Engineer: The binder covers a surface of the Xanthomonas DUF4189 domain-containing protein made of a proline-rich stretch, the strand that follows it, and neighbouring loops.

The target sequence is: MSQSQAAPQEAPRPTGYWVKTWGAIAMGAGDGWNSLGVTTGKASKSEAEADALRRCSSDGVKDCRIGLTYQNQCAAVAEPQIGGRAYLDGLTNFVAAGSEKAAGDVAMQRCEQDNRAVTGMQCKVIYTACSKAVFKRY

The starting minibinder is: QENELPGFERAEDLVKWIQAKLARGPLSEEEMEEIEFLGFGFLVQQNKEDIRLILRFFKEQGLPLNV

Predicted starting complex, target first:
Amino acid sequence: MSQSQAAPQEAPRPTGYWVKTWGAIAMGAGDGWNSLGVTTGKASKSEAEADALRRCSSDGVKDCRIGLTYQNQCAAVAEPQIGGRAYLDGLTNFVAAGSEKAAGDVAMQRCEQDNRAVTGMQCKVIYTACSKAVFKRY
Amino acid sequence: QENELPGFERAEDLVKWIQAKLARGPLSEEEMEEIEFLGFGFLVQQNKEDIRLILRFFKEQGLPLNV
Repeated sequence: MSQSQAAPQEAPRPTGYWVKTWGAIAMGAGDGWNSLGVTTGKASKSEAEADALRRCSSDGVKDCRIGLTYQNQCAAVAEPQIGGRAYLDGLTNFVAAGSEKAAGDVAMQRCEQDNRAVTGMQCKVIYTACSKAVFKRY
Repeated sequence: QENELPGFERAEDLVKWIQAKLARGPLSEEEMEEIEFLGFGFLVQQNKEDIRLILRFFKEQGLPLNV
């Protein structure tokens, strides 16, 4: 039995193509909270980043910066909080992973580790999303 | 180009395609990156049967699957 069971005629040919999409998360300091600008489904990295920054600064926040840019993945943001309010001196965590749950779990773990010295702090996942590729048939 | 990659709607066909590549020899770095992208895409697209197949097959073959 020398022949492969996967003879050449059994190899499938692509039936379409995947178009990757980009997401981005920007953050800046608002009045007593973090402003987030978020986007998914963008065709390029630069479009995602520009849209996230625009959304972050739409209420006048001027120090918005990209926290995460990701492609064909899911993302999460975990925020350190005291008394249910953002702890603005803390370290917000941005994570990309293969699912919202995975991204959220890692973001929480990192947030708790990074902010472990802060008395009264509790981390919270405040955002999850996915930037899914789109399949286009030929 | 950089944001388009030929592929398959269902994971079963991706698996057959990867198996054909493995039968011809070691995967190049570029092929590994393409396979990672295509496999990861099924995890994001949320078909449970496709997810199960991708997770099992990639683990069995030692293929990259960053979750």

Analyst: All the structures and binding outcomes here are computed predictions, and none comes from an assay.

Engineer: The first step pairs two binder swaps, Leu5→Ser and Lys16→Gly. Leu5, in the binder's strand, shares a backbone hydrogen bond with target Trp18, and Lys16, in its first helix, rests on target Pro12. Gain or loss?

Analyst: A predicted loss, with no reliable placement of the binder. Serine may favor the strand less, or glycine may loosen the helix, but their effects can't be separated.

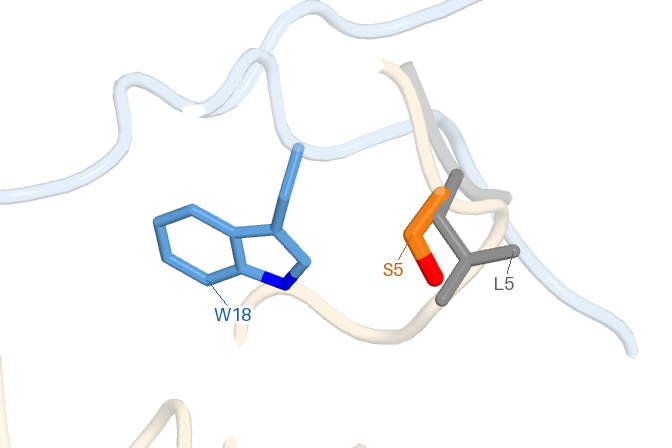
Leu5→Ser beside target Trp18, with the old side chain gray, the new one orange and the target blue. In every panel, a dashed line is a polar contact in that particular model; the text counts only contacts that most of the models share.

Engineer: The backbone of binder Gly7, also in the strand, pairs with target Thr15 and Gly16. Does Gly7→Val push affinity up or down?

Analyst: Down, in the prediction, and the binding position becomes uncertain. Valine branches close to the backbone and may crowd the pairing.

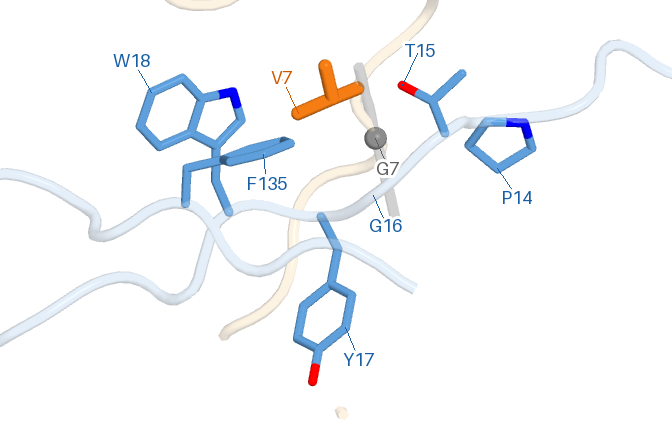
Gly7→Val with target Pro14 through Trp18 and Phe135.

Engineer: The binder's loop residue Phe8 lies against target Pro12, Arg13 and Pro14, and its backbone bonds to Trp18. Would Phe8→Glu make binding stronger?

Analyst: No, it is expected to weaken, and no convincing complex emerges. A charged carboxylate probably can't replace an aromatic face against proline rings.

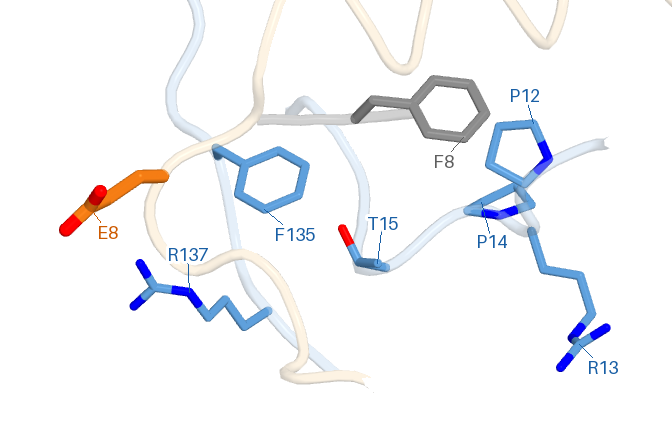
Phe8→Glu overlaid on the earlier pose, near target Pro12, Arg13 and Pro14.

Engineer: Which way does binding move with Phe8→Ile, which keeps that side chain hydrophobic?

Analyst: Downward, as modelled, again without a dependable pose. The prolines seem to need the ring's broad, flat shape as well as its hydrophobicity.

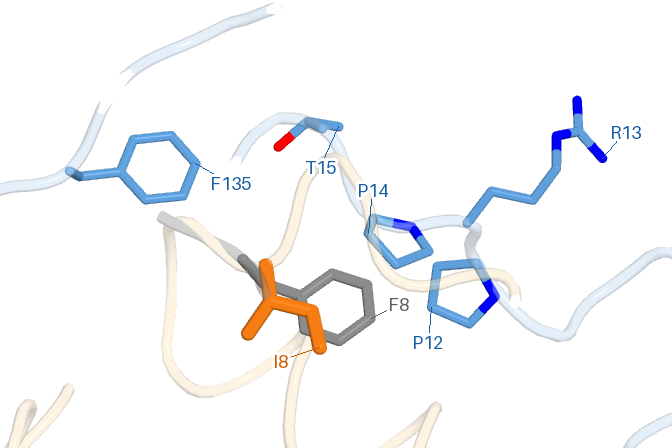
Phe8→Ile overlaid on the earlier pose, near target Pro12, Arg13 and Pro14.

Engineer: Is Lys16→Trp, at the contact with target Pro12, likely to strengthen binding?

Analyst: No, the prediction is neutral. Tryptophan keeps Pro12 and reaches target Gln9, but that loop may be too mobile to reward the contact.

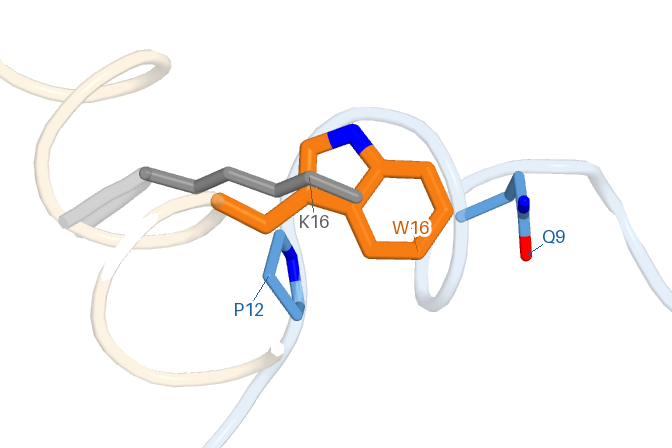
Lys16→Trp with target Gln9 and Pro12.

Engineer: Gln45, in the binder's second helix, touches target Trp18 and hydrogen-bonds to the Ala133 backbone. How would Gln45→Leu fare?

Analyst: Worse than the start, by prediction, with no settled pose. Leucine's side chain can't make that hydrogen bond, which probably helps position the helix.

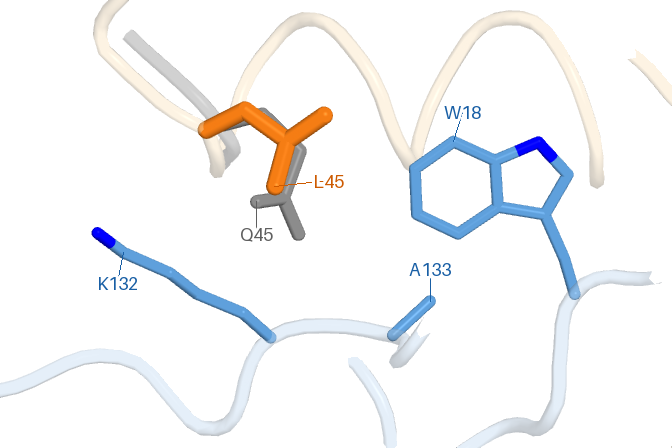
Gln45→Leu with target Trp18, Lys132 and Ala133.

Engineer: Is Gly7→Trp, at the pairing with target Thr15 and Gly16, a gain or a loss?

Analyst: A computed wash. The pairing survives, the ring meets target Trp18 and Phe135, and the binder shifts. Its Glu34 gains a salt bridge to target Lys20, while its Phe8 loses the Trp18 bond and its Glu9 leaves target Phe135 and Arg137. These changes may cancel, and size alone apparently doesn't explain valine's result.

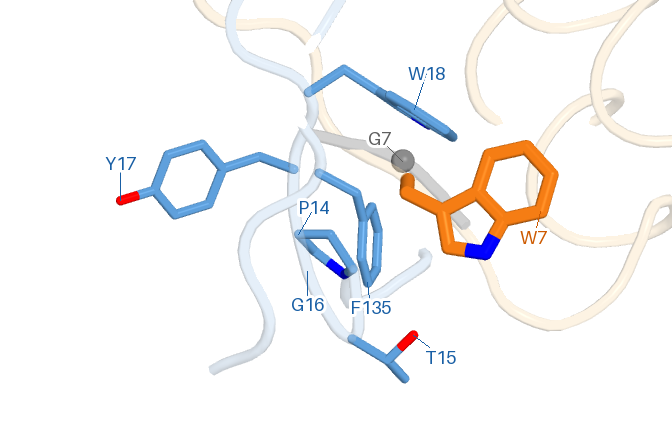
Gly7→Trp with target Thr15, Gly16, Trp18 and Phe135.

Engineer: Binder Glu4 lies on target Tyr17, while binder Glu9 touches Phe135 and forms that salt bridge with Arg137. Do Glu4→Phe and Glu9→Leu together raise or lower affinity?

Analyst: Neither, as predicted. Phe4 contacts target Tyr17 and Val19, and Leu9 keeps Phe135 without the salt bridge. Added packing may offset the lost charge pair.

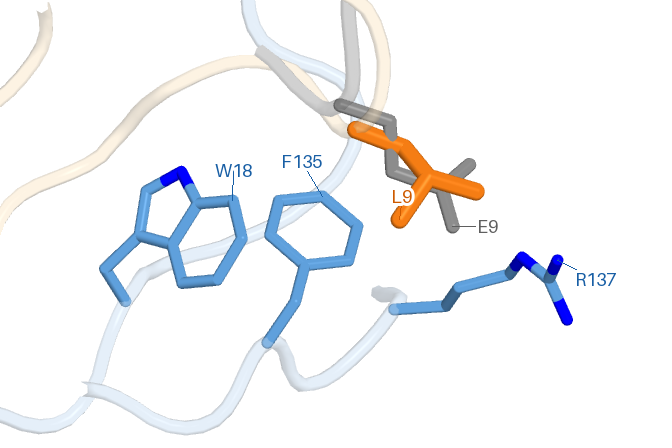
Glu9→Leu with target Trp18, Phe135 and Arg137.

Engineer: With Leu5→Lys and Lys16→Ala, at the contacts with target Trp18 and Pro12, would binding get stronger?

Analyst: No, modelled binding weakens, and the binder has no clear placement. Lysine near target Lys20 might be repelled, or alanine might give up Pro12. Neither swap is isolated.

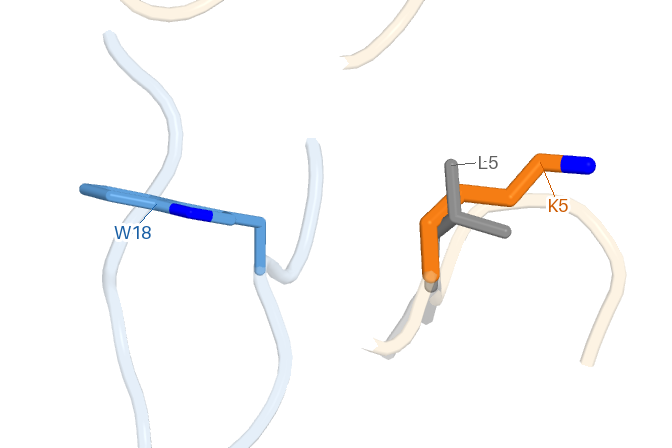
Leu5→Lys beside target Trp18.

Engineer: Binder Asn3 pairs backbones with target Lys20 and bonds to the backbone of target Ala43. Binder Asp13 touches Pro12. Which direction for Asn3→Met with Asp13→Ile?

Analyst: Downward in predicted binding, with no trustworthy pose. Losing asparagine's polar amide is a plausible cause, though the isoleucine could equally be responsible.

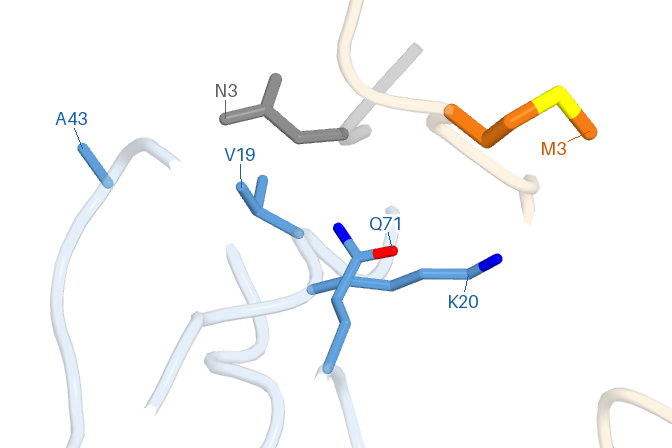
Asn3→Met with target Val19, Lys20, Ala43 and Gln71.

Engineer: Is Leu5→His alone, at the backbone bond to target Trp18, likely to help?

Analyst: No, it is computed as neutral. The bond persists and histidine touches target Lys20, so this position apparently doesn't require leucine.

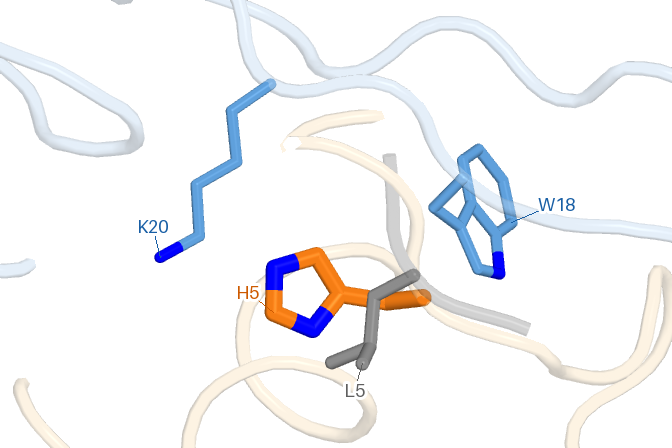
Leu5→His with target Trp18 and Lys20.

Engineer: The start remains the best design so far, then. Its loop residue Glu2 only grazes target Lys20. How would Glu2→Lys compare?

Analyst: Better, by prediction, so it carries forward. Lys2 bonds through its backbone to Lys20, and binder Gln46 now meets target Lys132. A backbone bond doesn't explain a preference for lysine, so the effect may be indirect.

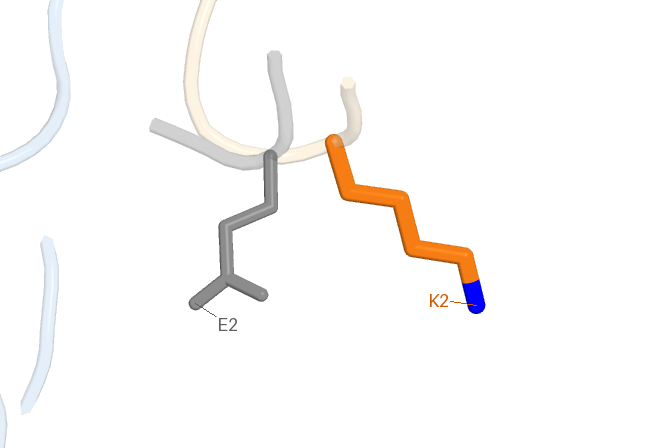
Glu2→Lys, with no target residue near enough to draw.

Engineer: In that design's second helix, Phe37 covers target Trp18 and Lys20, and Phe40 covers target Asn72, Gln73 and Gly98. Is Phe37→Met with Phe40→Gln a gain or a loss?

Analyst: A large predicted gain, and both are kept. Neither new side chain holds a steady target contact. Instead, binder Val44 settles against Asn72 and Gln73, and binder Gln46 bonds to target Glu100, although Lys2 loses its bond and binder Glu4 leaves target Val19. One or both rings may have kept the helix from seating well.

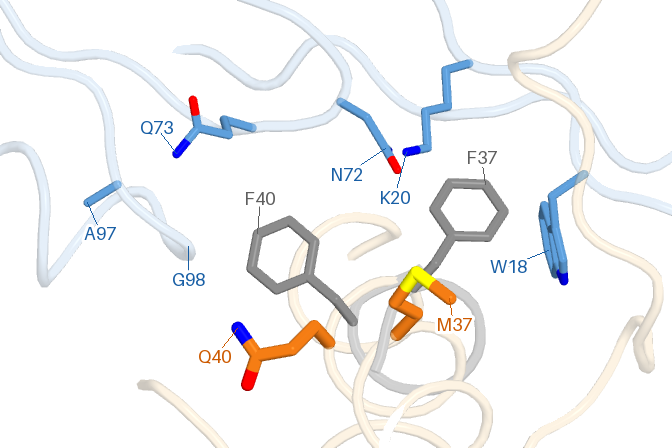
Phe37→Met and Phe40→Gln with target Trp18, Lys20, Asn72, Gln73 and Gly98.

Engineer: Gly41, in the same helix, has no lasting target contact. Does Gly41→Ile move affinity up or down?

Analyst: Up, as modelled, and it joins the best design so far. Isoleucine reaches target Trp18 and Ala133, probably filling a hydrophobic gap. Replacing glycine may also steady the helix.

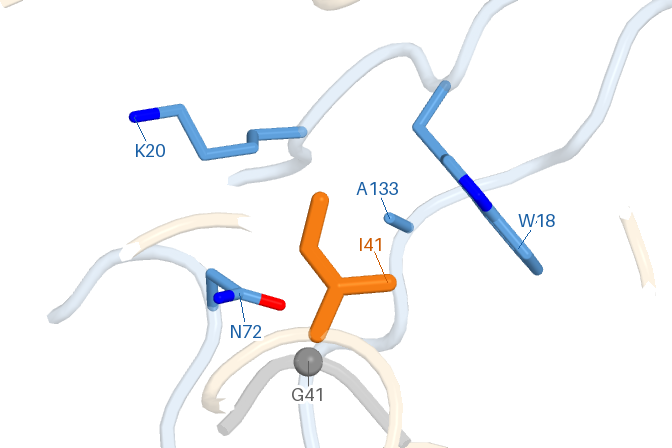
Gly41→Ile with target Trp18, Lys20, Asn72 and Ala133.

Engineer: Binder Gly7 still pairs with target Thr15 and Gly16, and binder Leu38 just brushes Trp18. Would Gly7→Val with Leu38→Phe bind more strongly?

Analyst: No, predicted binding is far weaker. Val7 loses the pairing and only skims the target, while Phe38 finds no steady partner. Some contacts form elsewhere, including at target Pro12, but binder Ile41 leaves Ala133 and binder Gln46 loses a bond to Lys132. Valine is the likelier cause, given its earlier result alone.

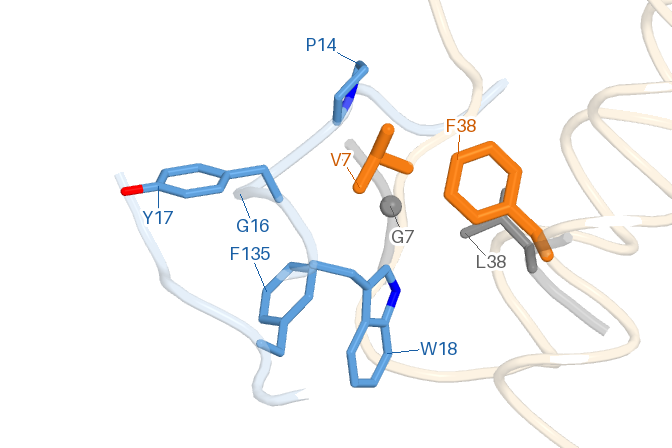
Gly7→Val and Leu38→Phe with target Pro14, Gly16, Tyr17, Trp18 and Phe135.

Engineer: Pro6, in the binder's strand, rests on target Pro14. Which way does Pro6→Leu take binding?

Analyst: No change is predicted. Leucine keeps Pro14, while binder Leu5 and Lys16 pick up target Lys20 and Pro12, respectively. Either nonpolar side chain seems adequate.

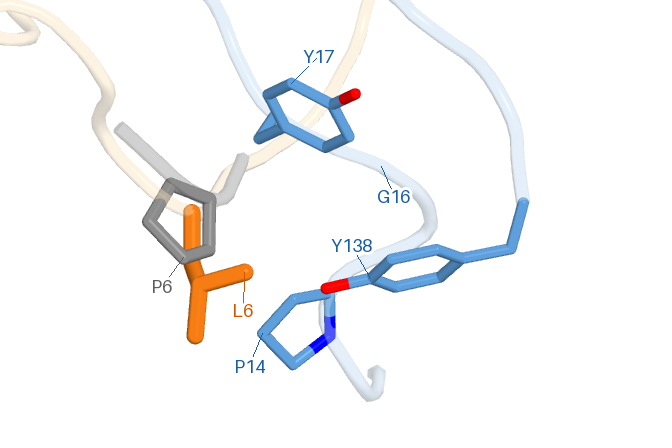
Pro6→Leu with target Pro14, Gly16, Tyr17 and Tyr138.

Engineer: Glu9→Arg reverses the charge of the residue that touches target Phe135 and bridges to Arg137. Is stronger binding likely?

Analyst: No, it is modelled as about the same. Arginine keeps Phe135 but loses the salt bridge. Binder Gln40 gains a bond to the target's Asn72 backbone, while Gln46 loses its bonds to target Glu100 and Lys132. The salt bridge looks dispensable.

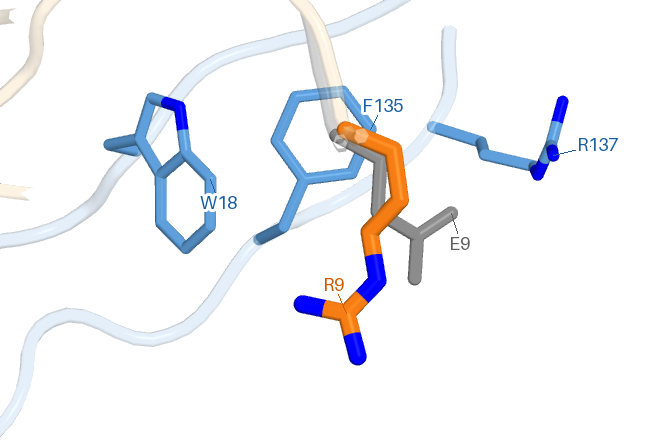
Glu9→Arg with target Trp18, Phe135 and Arg137.

Engineer: How would Phe8→Ile fare in the best design so far, where the ring still lies along target Pro12, Arg13 and Pro14?

Analyst: Far worse, by prediction, with no credible bound arrangement. The improved helix contacts apparently can't compensate for losing the ring.

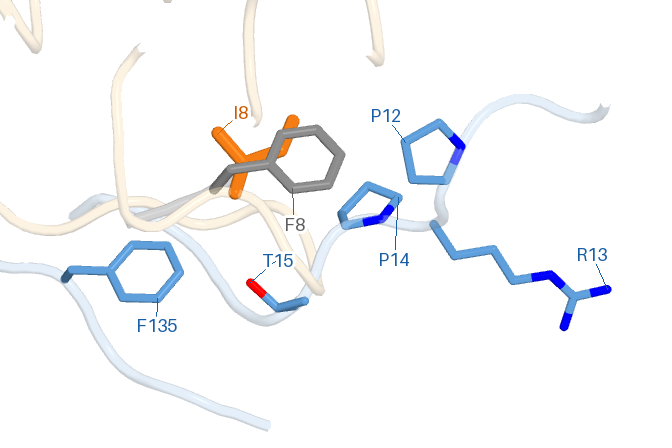
Phe8→Ile overlaid on the earlier pose, near target Pro12, Arg13, Pro14 and Phe135.

Engineer: Which design ranks highest overall?

Analyst: The one carrying Glu2→Lys, Phe37→Met, Phe40→Gln and Gly41→Ile. It is predicted to bind far better than the start, with a confidently modelled interface.

Its sequence is: QKNELPGFERAEDLVKWIQAKLARGPLSEEEMEEIEMLGQIFLVQQNKEDIRLILRFFKEQGLPLNV

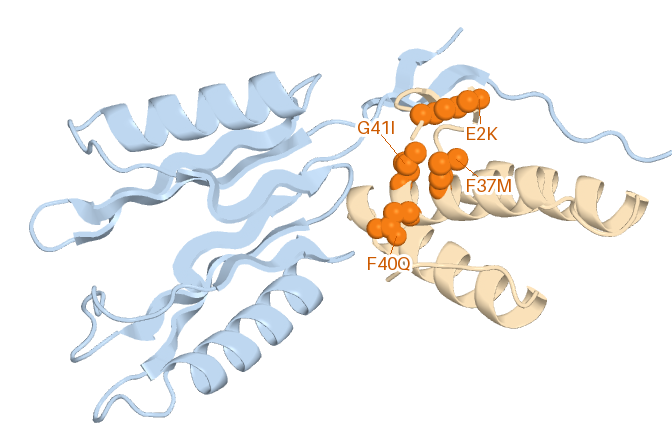
The whole final complex, with the target pale blue, the binder pale orange and side chains that differ from the start as orange spheres.

Engineer: What does this target want from a binder?

Analyst: The predictions favor a binder strand that pairs backbones along target Thr15 to Lys20, with glycine at binder position 7 and the Phe8 ring against the target's prolines. In the second helix, they favor hydrophobic Ile41 on target Trp18 and Ala133, Val44 against target Asn72 and Gln73, and glutamines at 45 and 46 for hydrogen bonds. Methionine and glutamine at 37 and 40 are preferred, as a pair, over two phenylalanines.

Binder positions 4, 5, 6, 9 and 16 accept some swaps without predicted benefit, as does position 7 with tryptophan. The predictions argue against valine at 7, losing the ring at 8 and leucine at 45. They also disfavor the paired swaps at 3 and 13 and at 5 and 16, without showing which member is responsible.